The surface this binder covers is made of a helix, the neighbouring strands and some nearby loop residues of a BLUF domain-containing protein from an unclassified Methyloligella. It is a largely hydrophobic patch with a few charged side chains around it.

The target sequence is: MALFRLAYISTSTINGSPEDHRRELGAILLSARTNNEKAQITGALLATKDRFTQVLEGDRVAVEQTYARIAANPRHKDLTLLLAEEIQKREFPQWSMAYIDPTHTAEQAVAEVAQGLPVAGGASKLRGLLAMMADMVSEEKAPDVKTNAA

The starting design is a helical minibinder of 93 residues: SRAREAVRWLRETLKKRIKNPKKDQKELGLIEIRLHILVNDYLDDSEDFYRYMRGLKRSKTDEEFRKYLKKLLKLVDKAEPKVEERVRREEEQ

The two are predicted to dock like this:
Amino acid sequence: MALFRLAYISTSTINGSPEDHRRELGAILLSARTNNEKAQITGALLATKDRFTQVLEGDRVAVEQTYARIAANPRHKDLTLLLAEEIQKREFPQWSMAYIDPTHTAEQAVAEVAQGLPVAGGASKLRGLLAMMADMVSEEKAPDVKTNAA
Amino acid sequence: SRAREAVRWLRETLKKRIKNPKKDQKELGLIEIRLHILVNDYLDDSEDFYRYMRGLKRSKTDEEFRKYLKKLLKLVDKAEPKVEERVRREEEQ
């Protein structure tokens, strides 16, 4: 049936040292990649200091259930669904979850989307941010999953 | 009939929470995405939808929570006749 895409923005609740942040982000990425592979979901995550922006693509039911699980995750708050739409093909077909290392420009783009919520003006800025994320992923190999040493 | 199922689930779930106010983050996420799709596909009330969802998530009392649930339920009720019309046309093909 229809291939579906959603995107959301949220406020990170990860605190602590830079090493703590890297460890928590690595755990998020490992969990997302494992779950997404099982559900045949692809996507990308842009994690700035203060915010997560994530795109998910897959079967509509799988994407809905995944979003509900993400909404309950304590590693963020103020989760806002930015779009949810049928698509004809995946933008991130090679990645269960591509990680996008933020640039200053990406951080500014995320901030502009967040400032535009909840108004319709944010939709135009959202499309710009999504295009930027797609470009950044196409320039890199899929990021390695960072794991804690056992 | 996926839209019809969403209308039924949303109505039942919102009415249940109006009678028994209880925040469940997973349930709020399902309400959000399923109603977001209905609003986008059948209505043009996106700004109201975002405002009501934000109010629901940030409510501090049962009265505030119930208030926003009722506003969201009105959007479901507004969408239902448009959903029914489209589903019936698709089934009659």
């Amino acid at each position: 049936m229809a291939l579906f895409r959603l995107a959301y923005i949220s406020t990170s609740t990860i605190n602590g040292s830079p090493e703590d942040h890297r460890r928590e982000l690595g755990a998020i990425l490992l969990s997302a990649r494992t779950n997404n592979e099982k559900a045949q979901i692809t996507g990308a995550l842009l994690a700035t200091k203060d915010r997560f922006t994530q795109v998910l693509e897959g079967d509509r039911v799988a994407v809905e259930q995944t979003y509900a699980r993400i909404a309950a995750n304590p590693r963020h708050k103020d989760l806002t669904l930015l779009l949810a739409e049928e698509i004809q093909k995946r933008e991130f077909p090679q990645w269960s979850m591509a990680y996008i290392d933020p640039t200053h420009t990406a951080e500014q783009a995320v901030a502009e989307v967040a400032q535009g919520l909840p108004v319709a003006g944010g939709a135009s800025k959202l499309r710009g941010l999504l295009a930027m994320m797609a470009d950044m992923v196409s320039e890199e190999k899929a990021p390695d999953v960072k794991t804690n040493a056992a | 009939s996926r839209a019809r199922e969403a209308v039924r689930w949303l109505r039942e779930t919102l009415k249940k929470r109006i009678k028994n106010p209880k925040k469940d983050q997973k349930e709020l996420g399902l309400i959000e995405i399923r109603l977001h799709i209905l609003v986008n596909d059948y209505l043009d009330d996106s700004e109201d939808f975002y405002r009501y969802m934000r109010g629901l998530k940030r409510s501090k009392t049962d009265e505030e929570f119930r208030k926003y649930l009722k506003k969201l339920l009105k959007l479901v009720d507004k969408a239902e006749p448009k959903v029914e019309e489209r589903v019936r046309r698709e089934e009659e093909q």

Every structure and every effect on binding here comes from a computational prediction, not a measurement. Each variant is built on the best design so far, which I call the template. At the start, the binder's second helix lies across the target's helix and strands, while its third helix meets the strand and loops alongside.

What the binder edit Glu32→Ile is predicted to do to binding is weaken it severely. In the template, Glu32 reaches from the second helix to rest against target Tyr67 and Leu81, hydrogen bonding to Tyr67 and to the Leu81 backbone. An isoleucine side chain can make neither bond. That is a plausible cause, although the variant has no reliable bound arrangement to inspect.

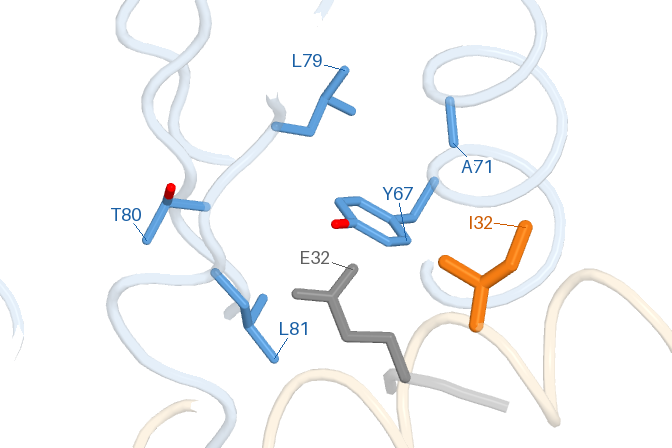
Binder Glu32→Ile, with the old side chain in gray, the new one in orange, and target residues including Tyr67 and Leu81 in blue. The close-ups each come from a single predicted structure, whose polar contacts are dashed; only those that persist from model to model count as bonds in the text.

Under Ile37→Val with Glu47→Gln, predicted binding is essentially unaffected. On the second helix, the smaller valine meets target Phe4, Arg60 and Ala84 just as isoleucine does, and binder Ile33 and His36 pick up hydrophobic contacts nearby. On the third helix, Glu47 only grazes target Val119, and glutamine grazes both Pro118 and Val119. These conservative edits appear tolerated, but neither is kept.

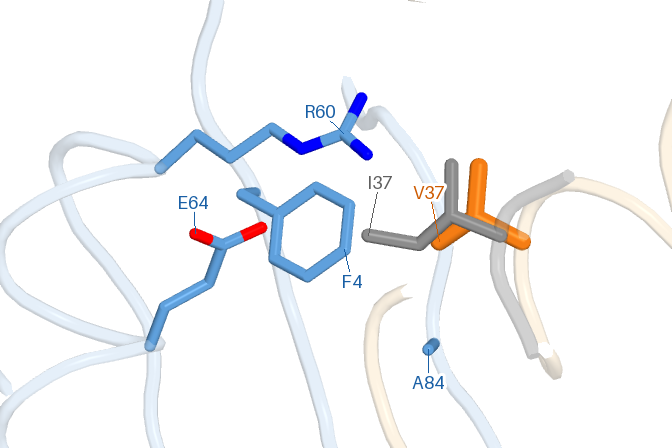
Binder Ile37→Val beside target Phe4, Arg60, Glu64 and Ala84.

The Arg58→Ala variant is expected to keep roughly the affinity of the template. Arg58, on the binder's third helix, forms a salt bridge with Asp78 in a target loop, whereas alanine makes no lasting contact. The bridge seems dispensable, as is common for charge pairs that compete with water. The template stays as it is.

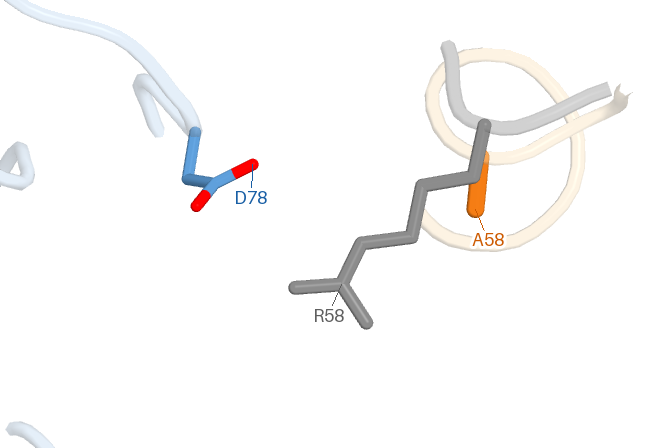
Binder Arg58→Ala opposite target Asp78.

The Glu32→Leu variant is likely, by the prediction, to bind far less avidly than the template. The glutamate's bonds to target Tyr67 and the Leu81 backbone are again impossible, and no convincing complex emerges. Leucine suits a helix better than isoleucine does, so the similar result points to missing polar chemistry more than to a disturbed helix.

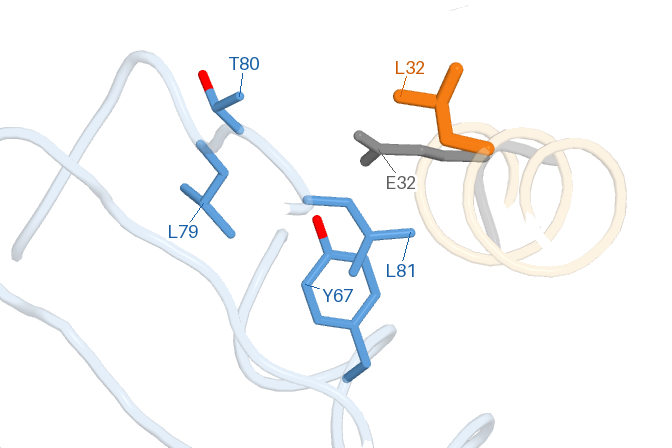
Binder Glu32→Leu among target Tyr67, Leu79, Thr80 and Leu81.

What Gln25→Ala does to modelled binding is leave it about as is. Gln25 sits early in the binder's second helix and leans on target Ala72, and alanine preserves that contact. The glutamine's amide therefore seems to add little. The edit is not carried forward.

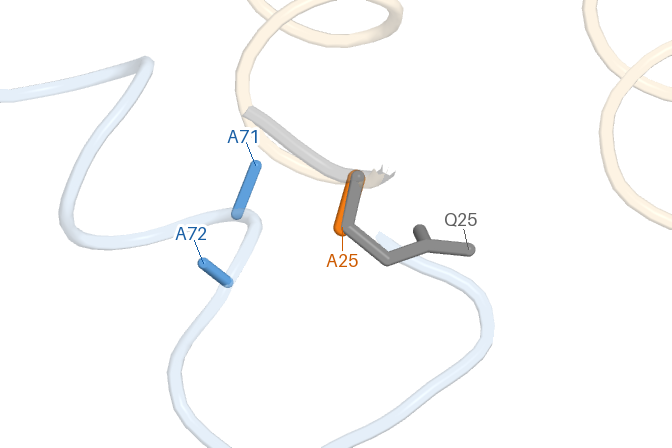
Binder Gln25→Ala next to target Ala71 and Ala72.

Under Leu30→Glu with Glu32→Arg, computed binding is much worse, and the binder cannot be placed with any certainty. In the template, Leu30 lies against Glu64 and Ala68 on the target helix, so a glutamate there would bring like charges together. Arginine at 32 puts a long, positive hydrogen bond donor where an acceptor engages target Tyr67 and Leu81. Either could hurt, and this variant cannot separate them.

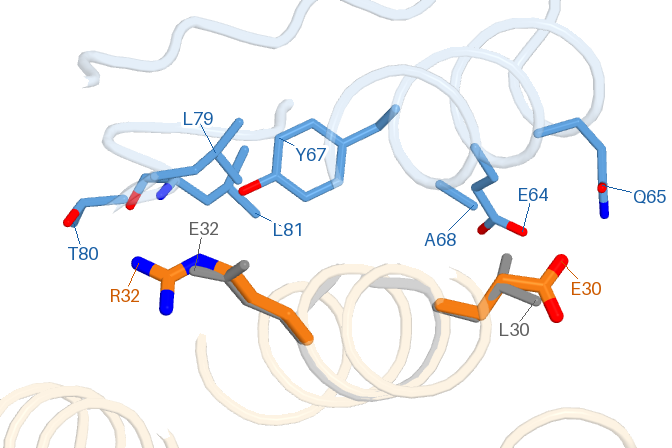
Binder Leu30→Glu and Glu32→Arg laid onto the template's pose, near target Glu64, Tyr67, Ala68 and Leu81.

The Arg34→Phe variant is predicted to hold about the template's affinity. Arg34, on the second helix, makes a salt bridge with target Glu64, which the phenyl ring merely brushes. Elsewhere, binder Ile33 gains contact with target Leu6, and binder Tyr50 loses its hydrogen bond to the target's Leu82 backbone. Either this bridge is worth little or the changes offset each other, and the template keeps its arginine.

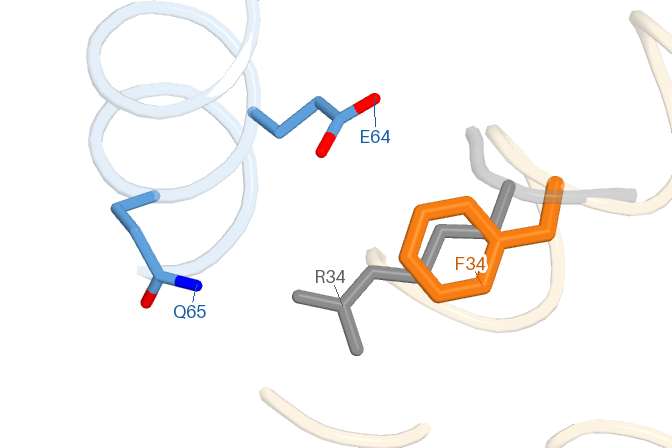
Binder Arg34→Phe facing target Glu64 and Gln65.

The Arg34→Tyr variant is expected to bind about as well as the template. Tyrosine replaces the salt bridge by lying against target Glu64 and hydrogen bonding to it, with the same shifts at binder Ile33 and Tyr50 that accompany phenylalanine. Restoring a polar link to Glu64 brings no evident advantage, so this edit is also left behind.

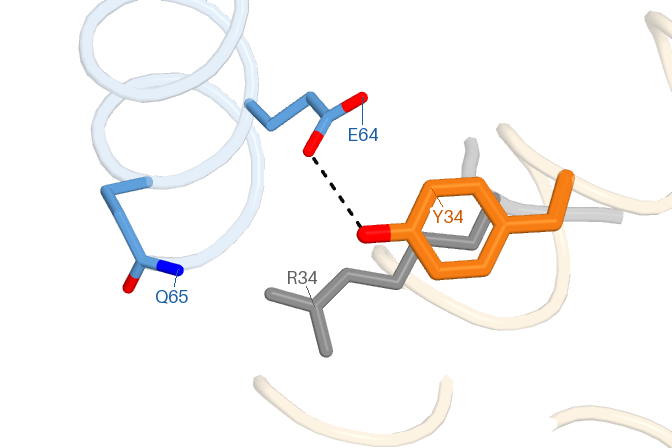
Binder Arg34→Tyr with target Glu64 and Gln65.

What Glu32→Ser and His36→Leu together do to predicted binding is weaken it. Serine is polar but apparently too short, since it loses both of the glutamate's hydrogen bonds and only skims target Leu81. One helical turn along, His36 contacts target Leu81 and Leu83, while leucine contacts Leu81 and Ala84. The earlier single edits make position 32 the natural suspect, though Leu36 may contribute.

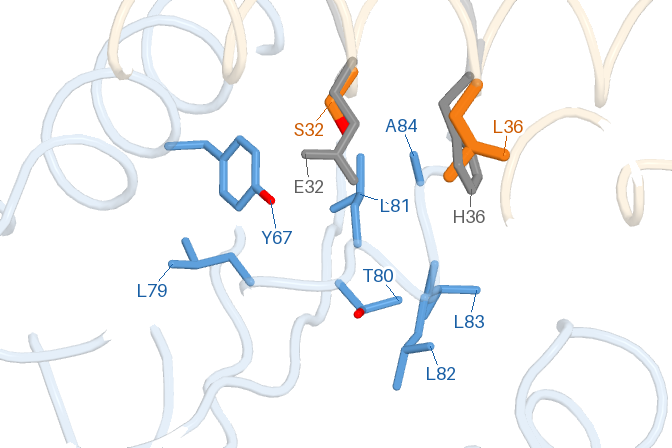
Binder Glu32→Ser and His36→Leu against target Tyr67 and the stretch from Leu79 to Ala84.

Under Glu32→Asp with Arg34→His, modelled binding is worse. Aspartate retains the charge and still touches target Leu81, but it is one methylene shorter and makes neither hydrogen bond. Histidine trades the salt bridge with target Glu64 for a glancing contact. Binder His36 also shifts from target Leu83 to Leu82 and Ala84, and binder Tyr50 loses its bond to the Leu81 backbone. My reading is that position 32 needs reach as well as charge, although the paired edit leaves that unproven.

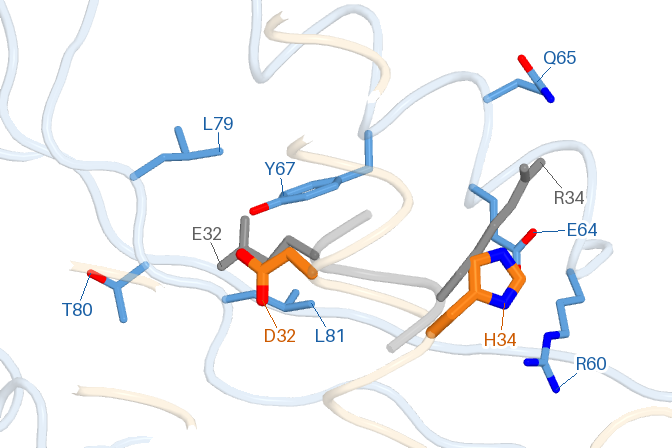
Binder Glu32→Asp and Arg34→His, with target residues including Glu64, Tyr67 and Leu81.

The variant combining Arg34→Asn and Arg58→Gly is predicted to lose affinity. The salt bridges to target Glu64 and Asp78 both go: Asn34 just grazes target Arg60, and Gly58 has no stable partner. New contacts, including a bridge from binder Arg2 to target Glu86, do not make up the difference. Each original bridge can be removed alone, so perhaps the two losses add up, or perhaps asparagine and glycine, both poor helix formers, loosen the binder.

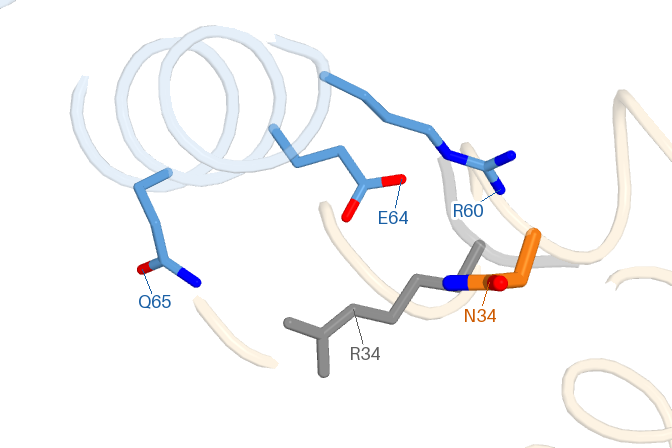
Binder Arg34→Asn near target Arg60, Glu64 and Gln65.

The variant with Glu47→Phe and Arg54→Pro is expected to bind less avidly than the template. Both sites are on the third helix, where Glu47 and Arg54 make only faint contact with target Val119 and Pro118, respectively. Phenylalanine merely skims those two residues, and proline has no persistent contact. Between the edits, binder Tyr50 loses its hold on target Pro118 and its bond to the Leu81 backbone. A proline inside the helix could distort it and displace Tyr50, but neither edit is tested alone.

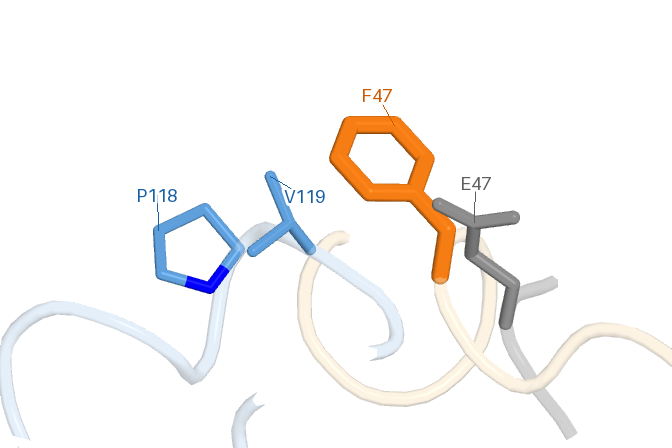
Binder Glu47→Phe beside target Pro118 and Val119.

What Gly29→Leu and Ile33→Leu do to computed binding is weaken it drastically, leaving no trustworthy bound structure. In the template's second helix, Gly29 lightly touches target Tyr67 and Ala71, and Ile33 nestles among target Glu64, Tyr67, Leu81 and Ala84. A leucine at 29 may be too bulky for the gap between the helices. The altered branching at 33 could also spoil the fit.

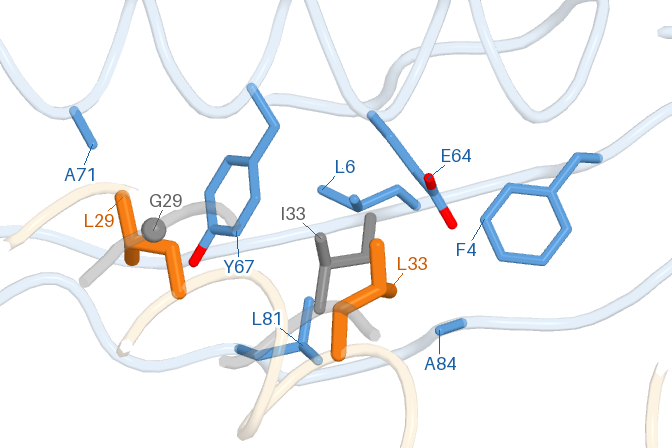
Binder Gly29→Leu and Ile33→Leu, with target residues including Leu6, Tyr67, Ala71 and Leu81.

Under Gly29→Ala, predicted binding is better. Where glycine hardly reaches the target, the added methyl group settles against target Tyr67 and Ala68, and binder Ile33 gains contact with target Leu6. That Leu6 contact also turns up in variants that do not improve, so it is unlikely to be the explanation. Alanine probably fills a small gap while steadying the helix. This variant becomes the template.

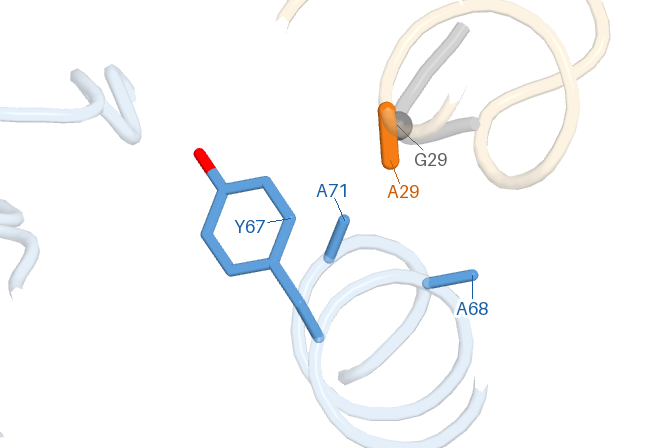
Binder Gly29→Ala facing target Tyr67, Ala68 and Ala71.

The variant adding Gln25→Pro and Asp45→Glu is predicted to gain affinity over that new template. Proline rests on target Ala72 as glutamine does, and position 45, in a binder loop, has no sustained target contact with either side chain. The contacts therefore do not explain the gain. Proline often suits the start of a helix and might stiffen this one, but the credit cannot be assigned to either edit. Both are carried forward.

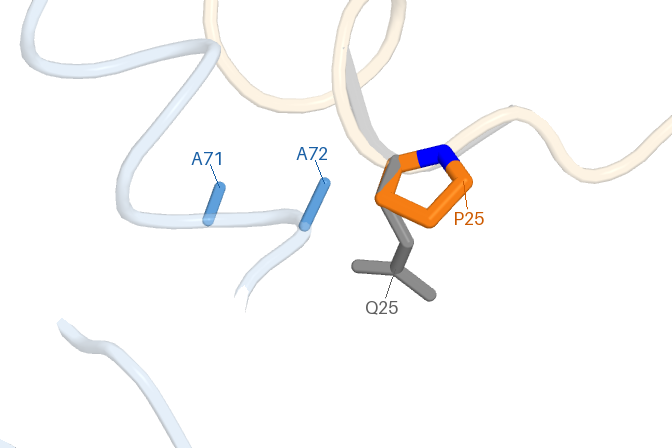
Binder Gln25→Pro alongside target Ala71 and Ala72.

The Arg2→Ile variant is likely, as modelled, to bind less avidly than the template. Arg2, on the binder's first helix, lies against target Arg60 despite their like charges. Isoleucine removes that repulsion but only brushes target Arg60 and Glu86. The long arginine side chain may give more in contact than it costs in charge, and it stays.

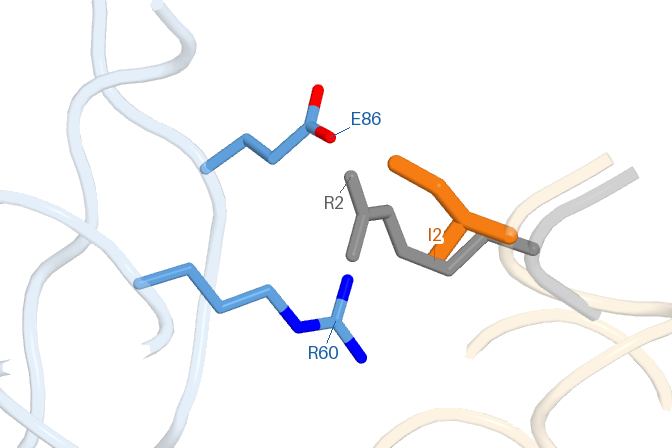
Binder Arg2→Ile near target Arg60 and Glu86.

The best design overall carries Gln25→Pro, Gly29→Ala and Asp45→Glu. It is predicted to bind far better than the starting design, with a confidently modelled interface.

Its sequence is: SRAREAVRWLRETLKKRIKNPKKDPKELALIEIRLHILVNDYLDESEDFYRYMRGLKRSKTDEEFRKYLKKLLKLVDKAEPKVEERVRREEEQ

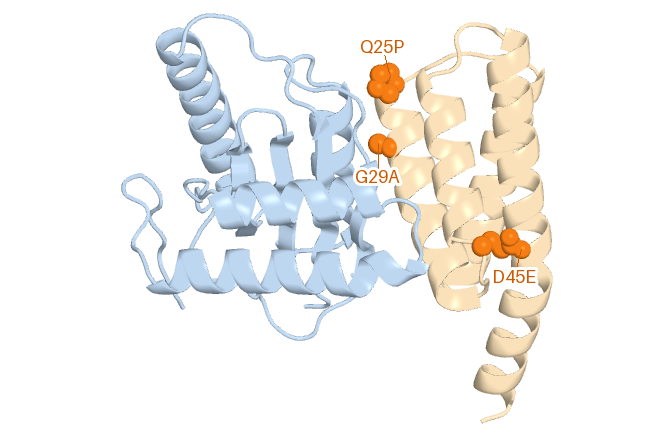
The whole final complex, with the target in pale blue, the binder in pale orange, and side chains that differ from the start as orange spheres.

For this target, the predictions most clearly favor a glutamate at binder position 32, long enough to hydrogen bond to both target Tyr67 and the Leu81 backbone. Around it they favor a close-fitting, mostly hydrophobic helix face: a small alanine at 29 against target Tyr67 and Ala68, isoleucine at 33 against Leu6 and Tyr67, and isoleucine or valine at 37 against Phe4 and Ala84. Binder His36 and Tyr50 lay their rings along the target strand, and binder Lys57 bonds to the backbone of target Leu79, though none of these three is tested alone. Proline at 25 and glutamate at 45 are favored as a pair.

The salt bridges from binder positions 34 and 58 look negotiable one at a time, while arginine is preferred to isoleucine at position 2. The predictions argue against hydrophobic replacements for Glu32, and every variant that shortens it or reverses its charge also fares worse. On the weaker evidence of paired edits, they also discourage leucines at 29 and 33 together, proline within the third helix, and replacing both bridging arginines with poor helix formers.